Interviewer: The target is a DUF5069 domain-containing protein from Nitrospiraceae: MKEDLDKVKQQARDLRDDKEAPRRPREKLAGYALAARALDKCRATLVGWQGEYLSNCPLDQRWLKFAEIDYQEFRAFVATGATDDEVANWIGQHARKRPQSEIDAWNKKEGAVQLS

The starting nanobody, numbered sequentially like the target, is: EVQLVESGGGLVQAGDSLRLSCTASGRTSSIKTVAWFRQAPGKEREFVSVIRLRRGSTDYADSVRGRFSISADSAKNTVYLQMNSLKPEDTAVYYCAVSRTPDEYLVLLEEYIIHWGQGTQVTVSS

The predicted pose of the binder on its target:
């Protein structure tokens, strides 16, 4: 669909100069840890507000690989100006279907900061 | 160019507290994130805590959350790890590590760490 960067900007966090931070890894979107953080960095990057943060970094890829979601497809959807709820629905439709117990285990062991 | 000096380790009993210090010197202006890791005998090194210096935001491994607290004193170029309610399983060599990344969660991947301290031993007897 068509990009709407004005809508993206209305929802983006301004990550320049430590004004704001992306959501923490443990904050869930569509039931996944790391996903809300990946969305914040993606929105910021689309509008030039990423500062020194990196979208599609190895932590973002940890979630994307688990969900089997391509970053460029995710970014293209976010670029339409989709809301958090719309992005969560999109993730639910495009992610590999898994039992909730498998997602819960992944969130605890792989998707949170304590996994080192 | 960066030097890190850890201190504050020692032998204590379960339930005691210790405060570790990590003092940086040299070319410290590029350091944005400081983390503590620990390594127990026979185990892999594990993440303990992290602080983003400018913002002061912090996070912790679940095994220490609520017992350990990380803080910084920018005037002294020093980061502290306050360790309360110590348990025998906290016995390890504790390392401070520094990074140029503002994303304090990238230090979990260790390739973003630019310098490691030499470590300080913490031993907690039962």
């Amino acid at each position: 669909m068509k990009e709407d960067l004005d809508k993206v900007k209305q929802q983006a966090r301004d990550l320049r100069d430590d004004k704001e931070a992306p959501r923490r890894p443990r904050e869930k979107l569509a039931g996944y840890a790391l996903a809300a953080r990946a969305l914040d960095k993606c929105r910021a990057t689309l509008v030039g507000w990423q500062g020194e943060y990196l979208s599609n970094c190895p932590l973002d890829q940890r979630w994307l690989k688990f969900a089997e979601i391509d970053y460029q497809e995710f970014r293209a959807f976010v670029a339409t100006g989709a809301t958090d709820d719309e992005v969560a629905n999109w993730i639910g439709q495009h992610a590999r279907k898994r039992p909730q117990s498998e997602i819960d285990a992944w969130n605890k062991k792989e998707g949170a900061v304590q996994l080192s | 160019e960066v030097q890190l000096v850890e201190s504050g380790g020692g032998l204590v009993q379960a339930g005691d507290s210790l405060r570790l210090s990590c003092t940086a010197s040299g070319r410290t202006s590029s350091i944005k994130t400081v983390a503590w890791f620990r390594q127990a005998p026979g185990k892999e090194r594990e993440f303990v805590s992290v602080i983003r210096l400018r913002r002061g935001s912090t996070d912790y491994a679940d095994s220490v959350r609520g017992r350990f607290s990380i803080s910084a004193d920018s005037a002294k170029n020093t980061v502290y790890l306050q360790m309360n309610s110590l348990k025998p399983e906290d016995t390890a060599v504790y390392y401070c590590a520094v990074s140029r990344t503002p994303d304090e969660y990238l230090v979990l991947l260790e390739e973003y760490i630019i310098h490691w301290g030499q470590g300080t031993q913490v031993t907690v007897s039962s």

Designer: None of these binders has been made or assayed; all structures and binding effects are predictions.

Interviewer: What does Y105W/L106Y/L108I do in CDR3? Tyr105 rests against target Pro25, Arg37 and Val113, Leu106 grazes target Cys57 through Leu59, and Leu108 also meets Val113.

Designer: This mutant is predicted to bind worse, so the start remains the incumbent. Tyr106 settles against target Cys57, but positions 105 and 108 both lose Val113, which may explain the cost.

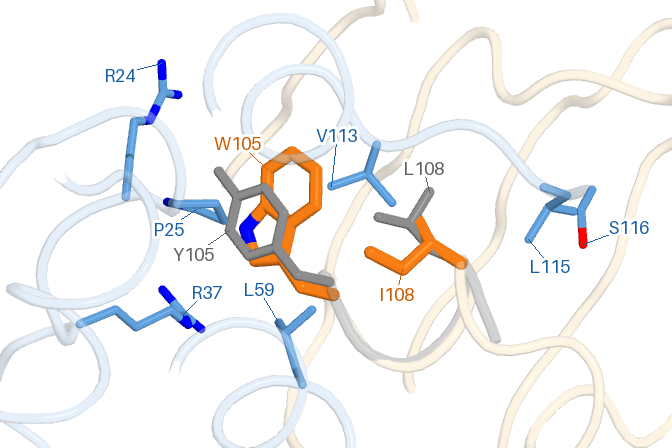
Y105W and L108I near target Pro25, Arg37 and Val113, with old side chains gray, new ones orange and target residues blue. These views use one predicted model apiece and draw its polar contacts as dashes; only those that persist from model to model count as bonds in the text.

Interviewer: And R52N in CDR2, where Arg52 only brushes target Asp18?

Designer: It is predicted to be beneficial and is kept. Asn52 still only brushes Asp18, but binder Pro102 and Tyr112 gain contact with target Tyr53 and Leu54, respectively. The shorter side chain may let CDR3 settle closer.

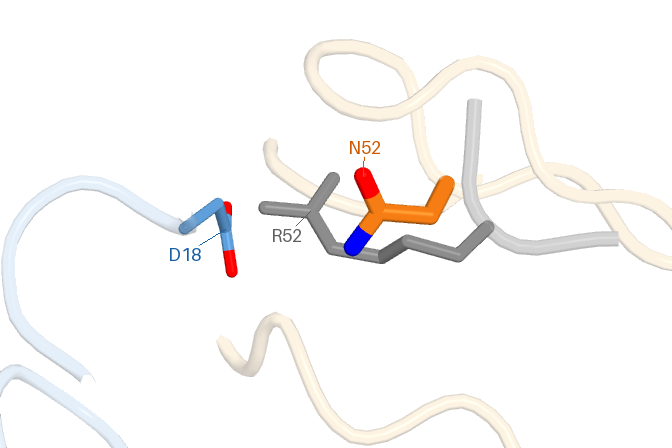
R52N beside target Asp18.

Interviewer: The incumbent's Asp59, in CDR2, has no stable partner. What about D59W?

Designer: The swap is predicted to be neutral and is dropped. Trp59 reaches target Gln114, apparently for no net gain.

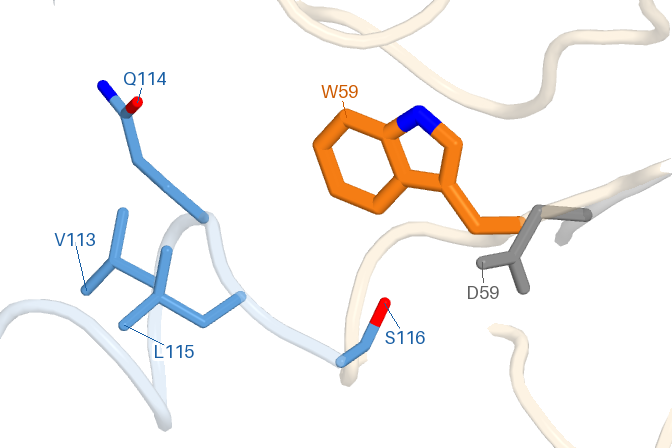
D59W near target Val113 through Ser116.

Interviewer: How does D59S/R100K/D103R fare? Asp59 is unengaged, Arg100 skims target Glu52, and Asp103 forms salt bridges with target Arg37 and Lys41 while touching Tyr53.

Designer: It is expected to be a far weaker binder, and no reliable binding arrangement emerges. Arg103 would put positive charge against two positive target residues, a likely cause, though the swap is not isolated.

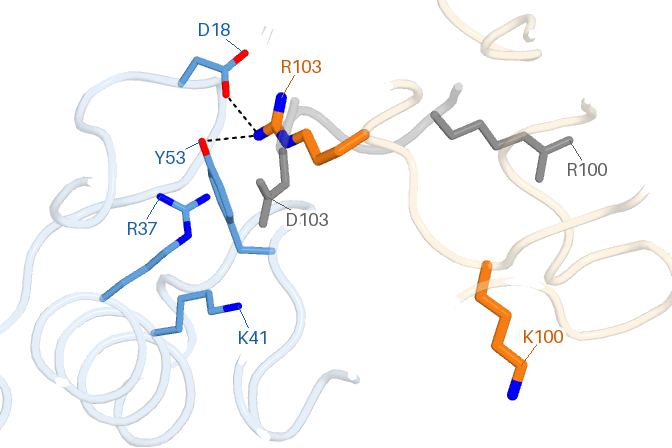
D103R and R100K with target Arg37, Lys41 and Tyr53.

Interviewer: What of L106F/L108T? Leu106 lies against target Cys57 and Leu59, and Leu108 against target Val113 and Leu115.

Designer: The pair is predicted to be strongly deleterious. Phe106 trades target Leu59 for Pro58, while Thr108 hydrogen-bonds to the backbone of target Ser116. That polar contact probably cannot replace leucine's hydrophobic packing.

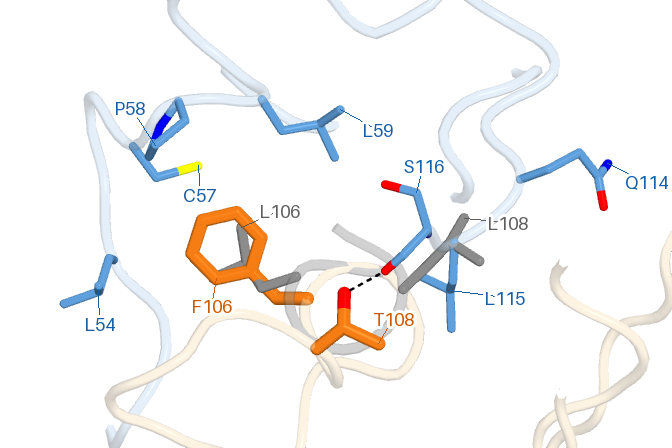
L106F and L108T near target Cys57, Pro58, Leu115 and Ser116.

Interviewer: And Y105V, replacing the ring that meets target Pro25, Arg37 and Val113?

Designer: This mutant is predicted to bind worse. Val105 keeps Pro25 and Arg37 and adds target Leu59 and Leu115, but loses Val113, while binder Leu106 loses Leu59. Tyrosine's shape seems to fit this surface better.

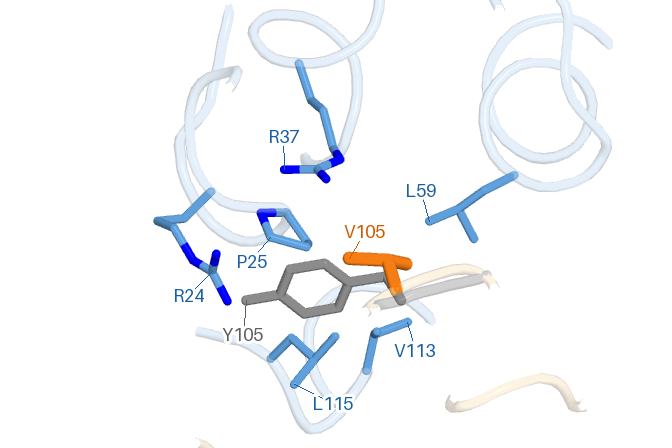
Y105V among target Pro25, Arg37, Leu59 and Val113.

Interviewer: What happens with P102R/L109F? Pro102 touches target Asp18, Glu52 and Tyr53, and Leu109 touches target Leu59.

Designer: It is expected to be a much stronger binder and becomes the incumbent. Arg102 forms salt bridges with Asp18 and Glu52, while Phe109 spans target Pro58, Leu59 and Arg62. Charge pairing, the broader ring or both may outweigh packing lost by binder Leu106 and Tyr112.

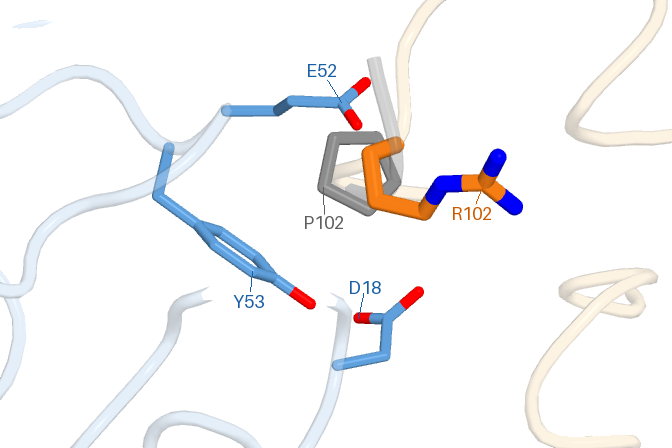
P102R beside target Asp18, Glu52 and Tyr53.

Interviewer: Then R102V/E104M/Y112F? Arg102 holds those salt bridges, Glu104 grazes target Arg37 and Tyr53, and Tyr112 leans on target Pro58.

Designer: The mutant is predicted to bind better, and all three swaps carry forward. Val102 sits against target Glu52 and Tyr53, Phe112 covers target Leu54 and Pro58, and Met104 hardly reaches target Arg24. Position 102 evidently needs no charge; added nonpolar packing may help, but no single swap can take credit.

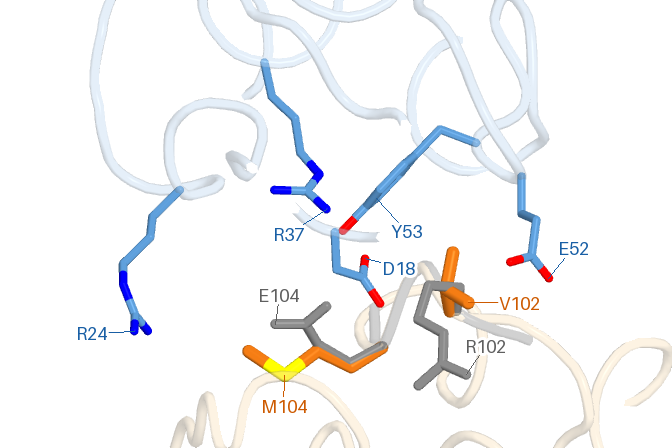
R102V and E104M near target Arg24, Glu52 and Tyr53.

Interviewer: What about V102S/L108A/F109V? On the target, Val102 meets Glu52 and Tyr53, Leu108 meets Val113 and Leu115, and Phe109 meets Pro58, Leu59 and Arg62.

Designer: Together they are predicted to be deleterious. Ser102 hydrogen-bonds to Glu52, and the Ala108 backbone to target Arg62 and Ser116. However, Ala108 loses Leu115 and Val109 keeps only Pro58, so lost packing probably outweighs the new bonds.

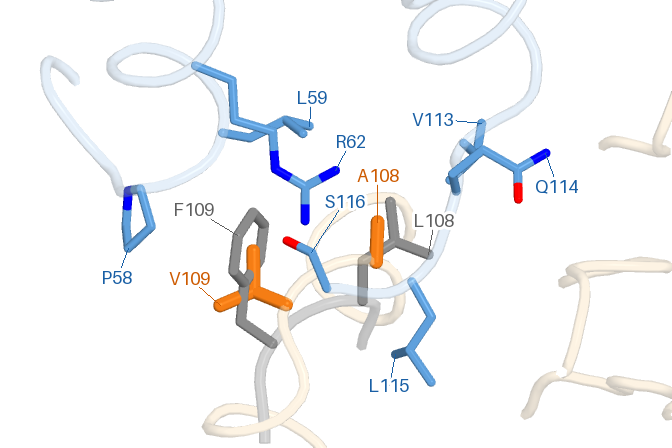
L108A and F109V near target Pro58, Arg62, Val113 and Ser116.

Interviewer: And F109V alone, at that same patch of target Pro58, Leu59 and Arg62?

Designer: It is expected to be a weaker binder. Val109 reaches only Pro58, and binder Tyr105 and Leu108 both lose target Val113. The large ring seems to cover its own patch and support neighboring contacts.

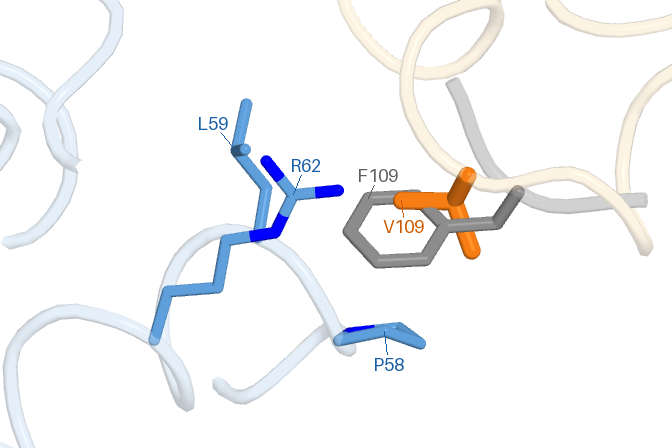
F109V beside target Pro58, Leu59 and Arg62.

Interviewer: How about D59Y/D103G/L106K? In this incumbent, Asp59 pairs with target Arg24 and Arg26, Asp103 with target Arg37 and Lys41, and Leu106 touches target Cys57.

Designer: This mutant is predicted to bind far worse. The nanobody docks differently, and none of the new residues holds a lasting contact. Removing both acidic anchors plausibly contributes, as may a charge at the formerly nonpolar position 106.

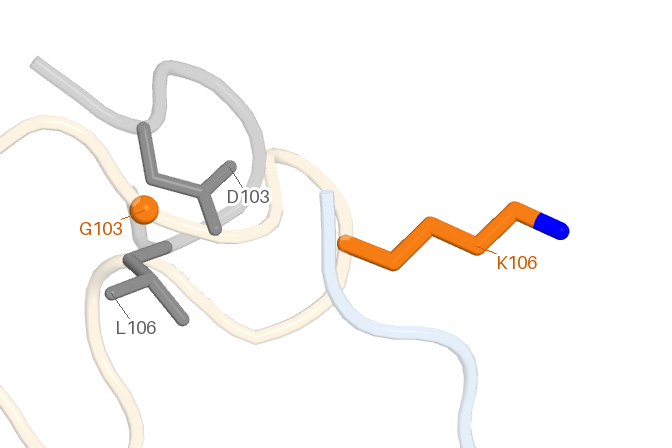
D103G and L106K, with the old binder overlaid on the new pose and no target residue close enough to draw.

Interviewer: What does R100S/M104E/F109V do? Arg100 has no regular partner, Met104 skims target Arg24, and Phe109 covers target Pro58, Leu59 and Arg62.

Designer: It is predicted to be deleterious. Ser100 stays unengaged, Glu104 grazes target Tyr53, and binder Asp62 loses its salt bridge to target Arg26. Val109 again retains only Pro58, which could suffice given its effect alone.

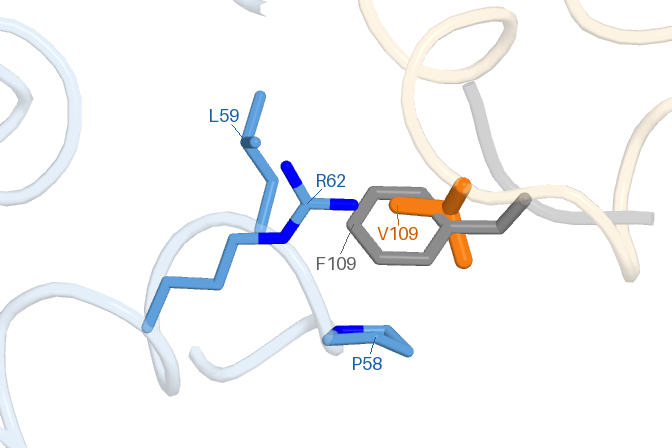
F109V with target Pro58, Leu59 and Arg62.

Interviewer: And R54L/F112M? Arg54, in CDR2, bridges target Asp18 and Glu52, while Phe112 lies on target Leu54 and Pro58.

Designer: A weaker binder is expected. The new leucine touches Asp18 but cannot form salt bridges, and Met112 finds no consistent contact. Either loss could be responsible.

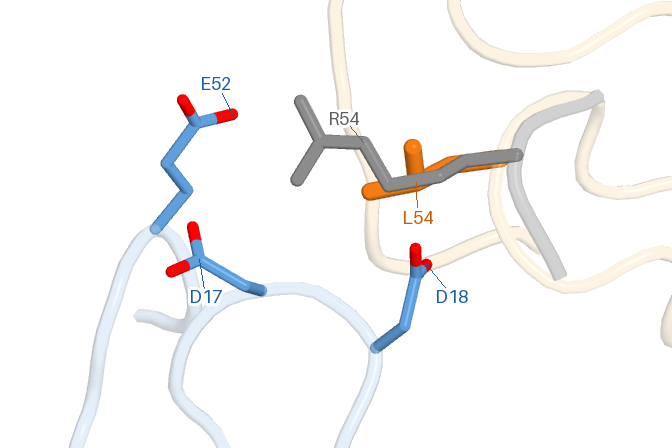
R54L near target Asp17, Asp18 and Glu52.

Interviewer: What about R54E/D59H? Arg54 pairs with those same acids, and Asp59 with target Arg24 and Arg26.

Designer: The mutant is predicted to bind worse. Glu54 puts negative charge near target Asp18, and His59 exchanges the salt bridges for packing and hydrogen bonds to the backbone of target Gln114 and Leu115. Poorer charge matching is the likely reason.

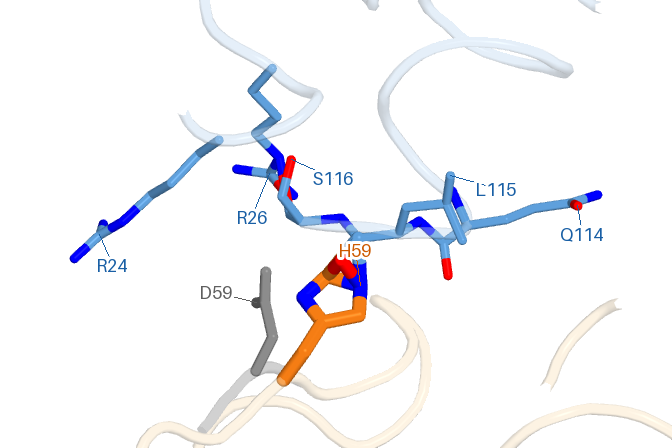
D59H with target Arg24, Arg26, Gln114 and Leu115.

Interviewer: How does V102S/E110F fare? Val102 rests on target Glu52 and Tyr53, and Glu110 has no settled contact.

Designer: It is predicted to be deleterious. Phe110 remains unengaged, while Ser102 keeps Tyr53 and hydrogen-bonds to target Asp18 and Glu52. Binder Arg54 loses its salt bridges to both, which may cost more than serine supplies.

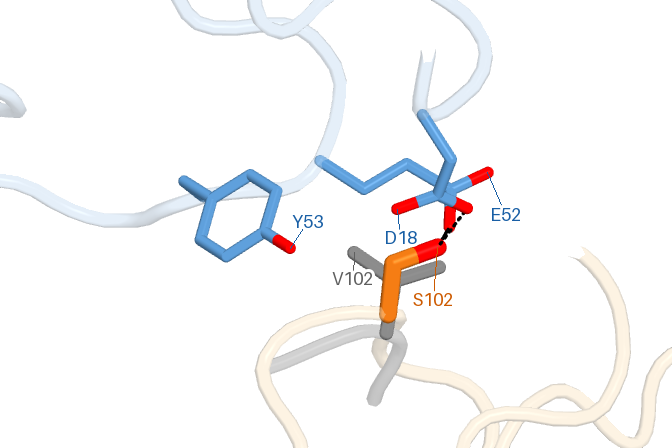
V102S beside target Asp18, Glu52 and Tyr53.

Interviewer: And V102P/F109L, restoring the starting residues? Val102 contacts target Glu52 and Tyr53, and Phe109 target Pro58, Leu59 and Arg62.

Designer: It is expected to be a weaker binder. Pro102 keeps valine's partners, but Leu109 misses Arg62. Binder Arg54 also loses its salt bridges and Tyr105 loses target Val113, so the cost may be spread across the interface.

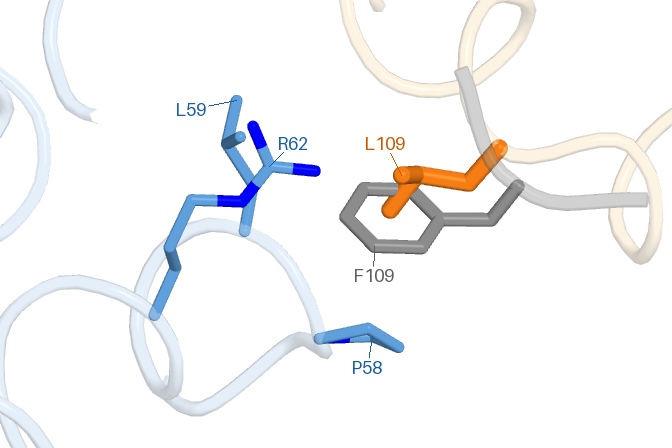
F109L near target Pro58, Leu59 and Arg62.

Interviewer: Which design is best overall?

Designer: The incumbent carrying R52N/P102V/E104M/L109F/Y112F, which is predicted to bind far better than the start, with a confidently modelled interface: EVQLVESGGGLVQAGDSLRLSCTASGRTSSIKTVAWFRQAPGKEREFVSVINLRRGSTDYADSVRGRFSISADSAKNTVYLQMNSLKPEDTAVYYCAVSRTVDMYLVLFEEFIIHWGQGTQVTVSS

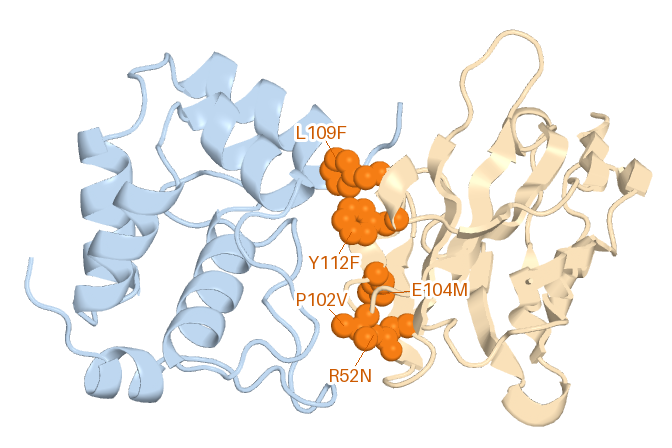
The final complex, with the target pale blue, the binder pale orange and side chains that differ from the start as orange spheres.

Interviewer: What does this target want from a binder?

Designer: The predictions favor matched charges around a hydrophobic CDR3. Binder Asp103 faces target Arg37 and Lys41, Asp59 faces target Arg24 and Arg26, and Arg54 faces target Asp18 and Glu52.

For packing, they favor binder Tyr105 against target Pro25, Arg37 and Val113, and Phe109 across target Pro58, Leu59 and Arg62; valine alone at either position is predicted to weaken binding. Asparagine is preferred to arginine at binder position 52. Support for the nonpolar Val102, Leu106, Leu108 and Phe112 comes only from combined swaps, as does support for the charged anchors.

The predictions disfavor removing or reversing those charges, shrinking the aromatic contacts, and trading hydrophobic packing for extra hydrogen bonds. Bulk alone is no answer either, since both mutants with a ring at binder position 106 are predicted to bind worse.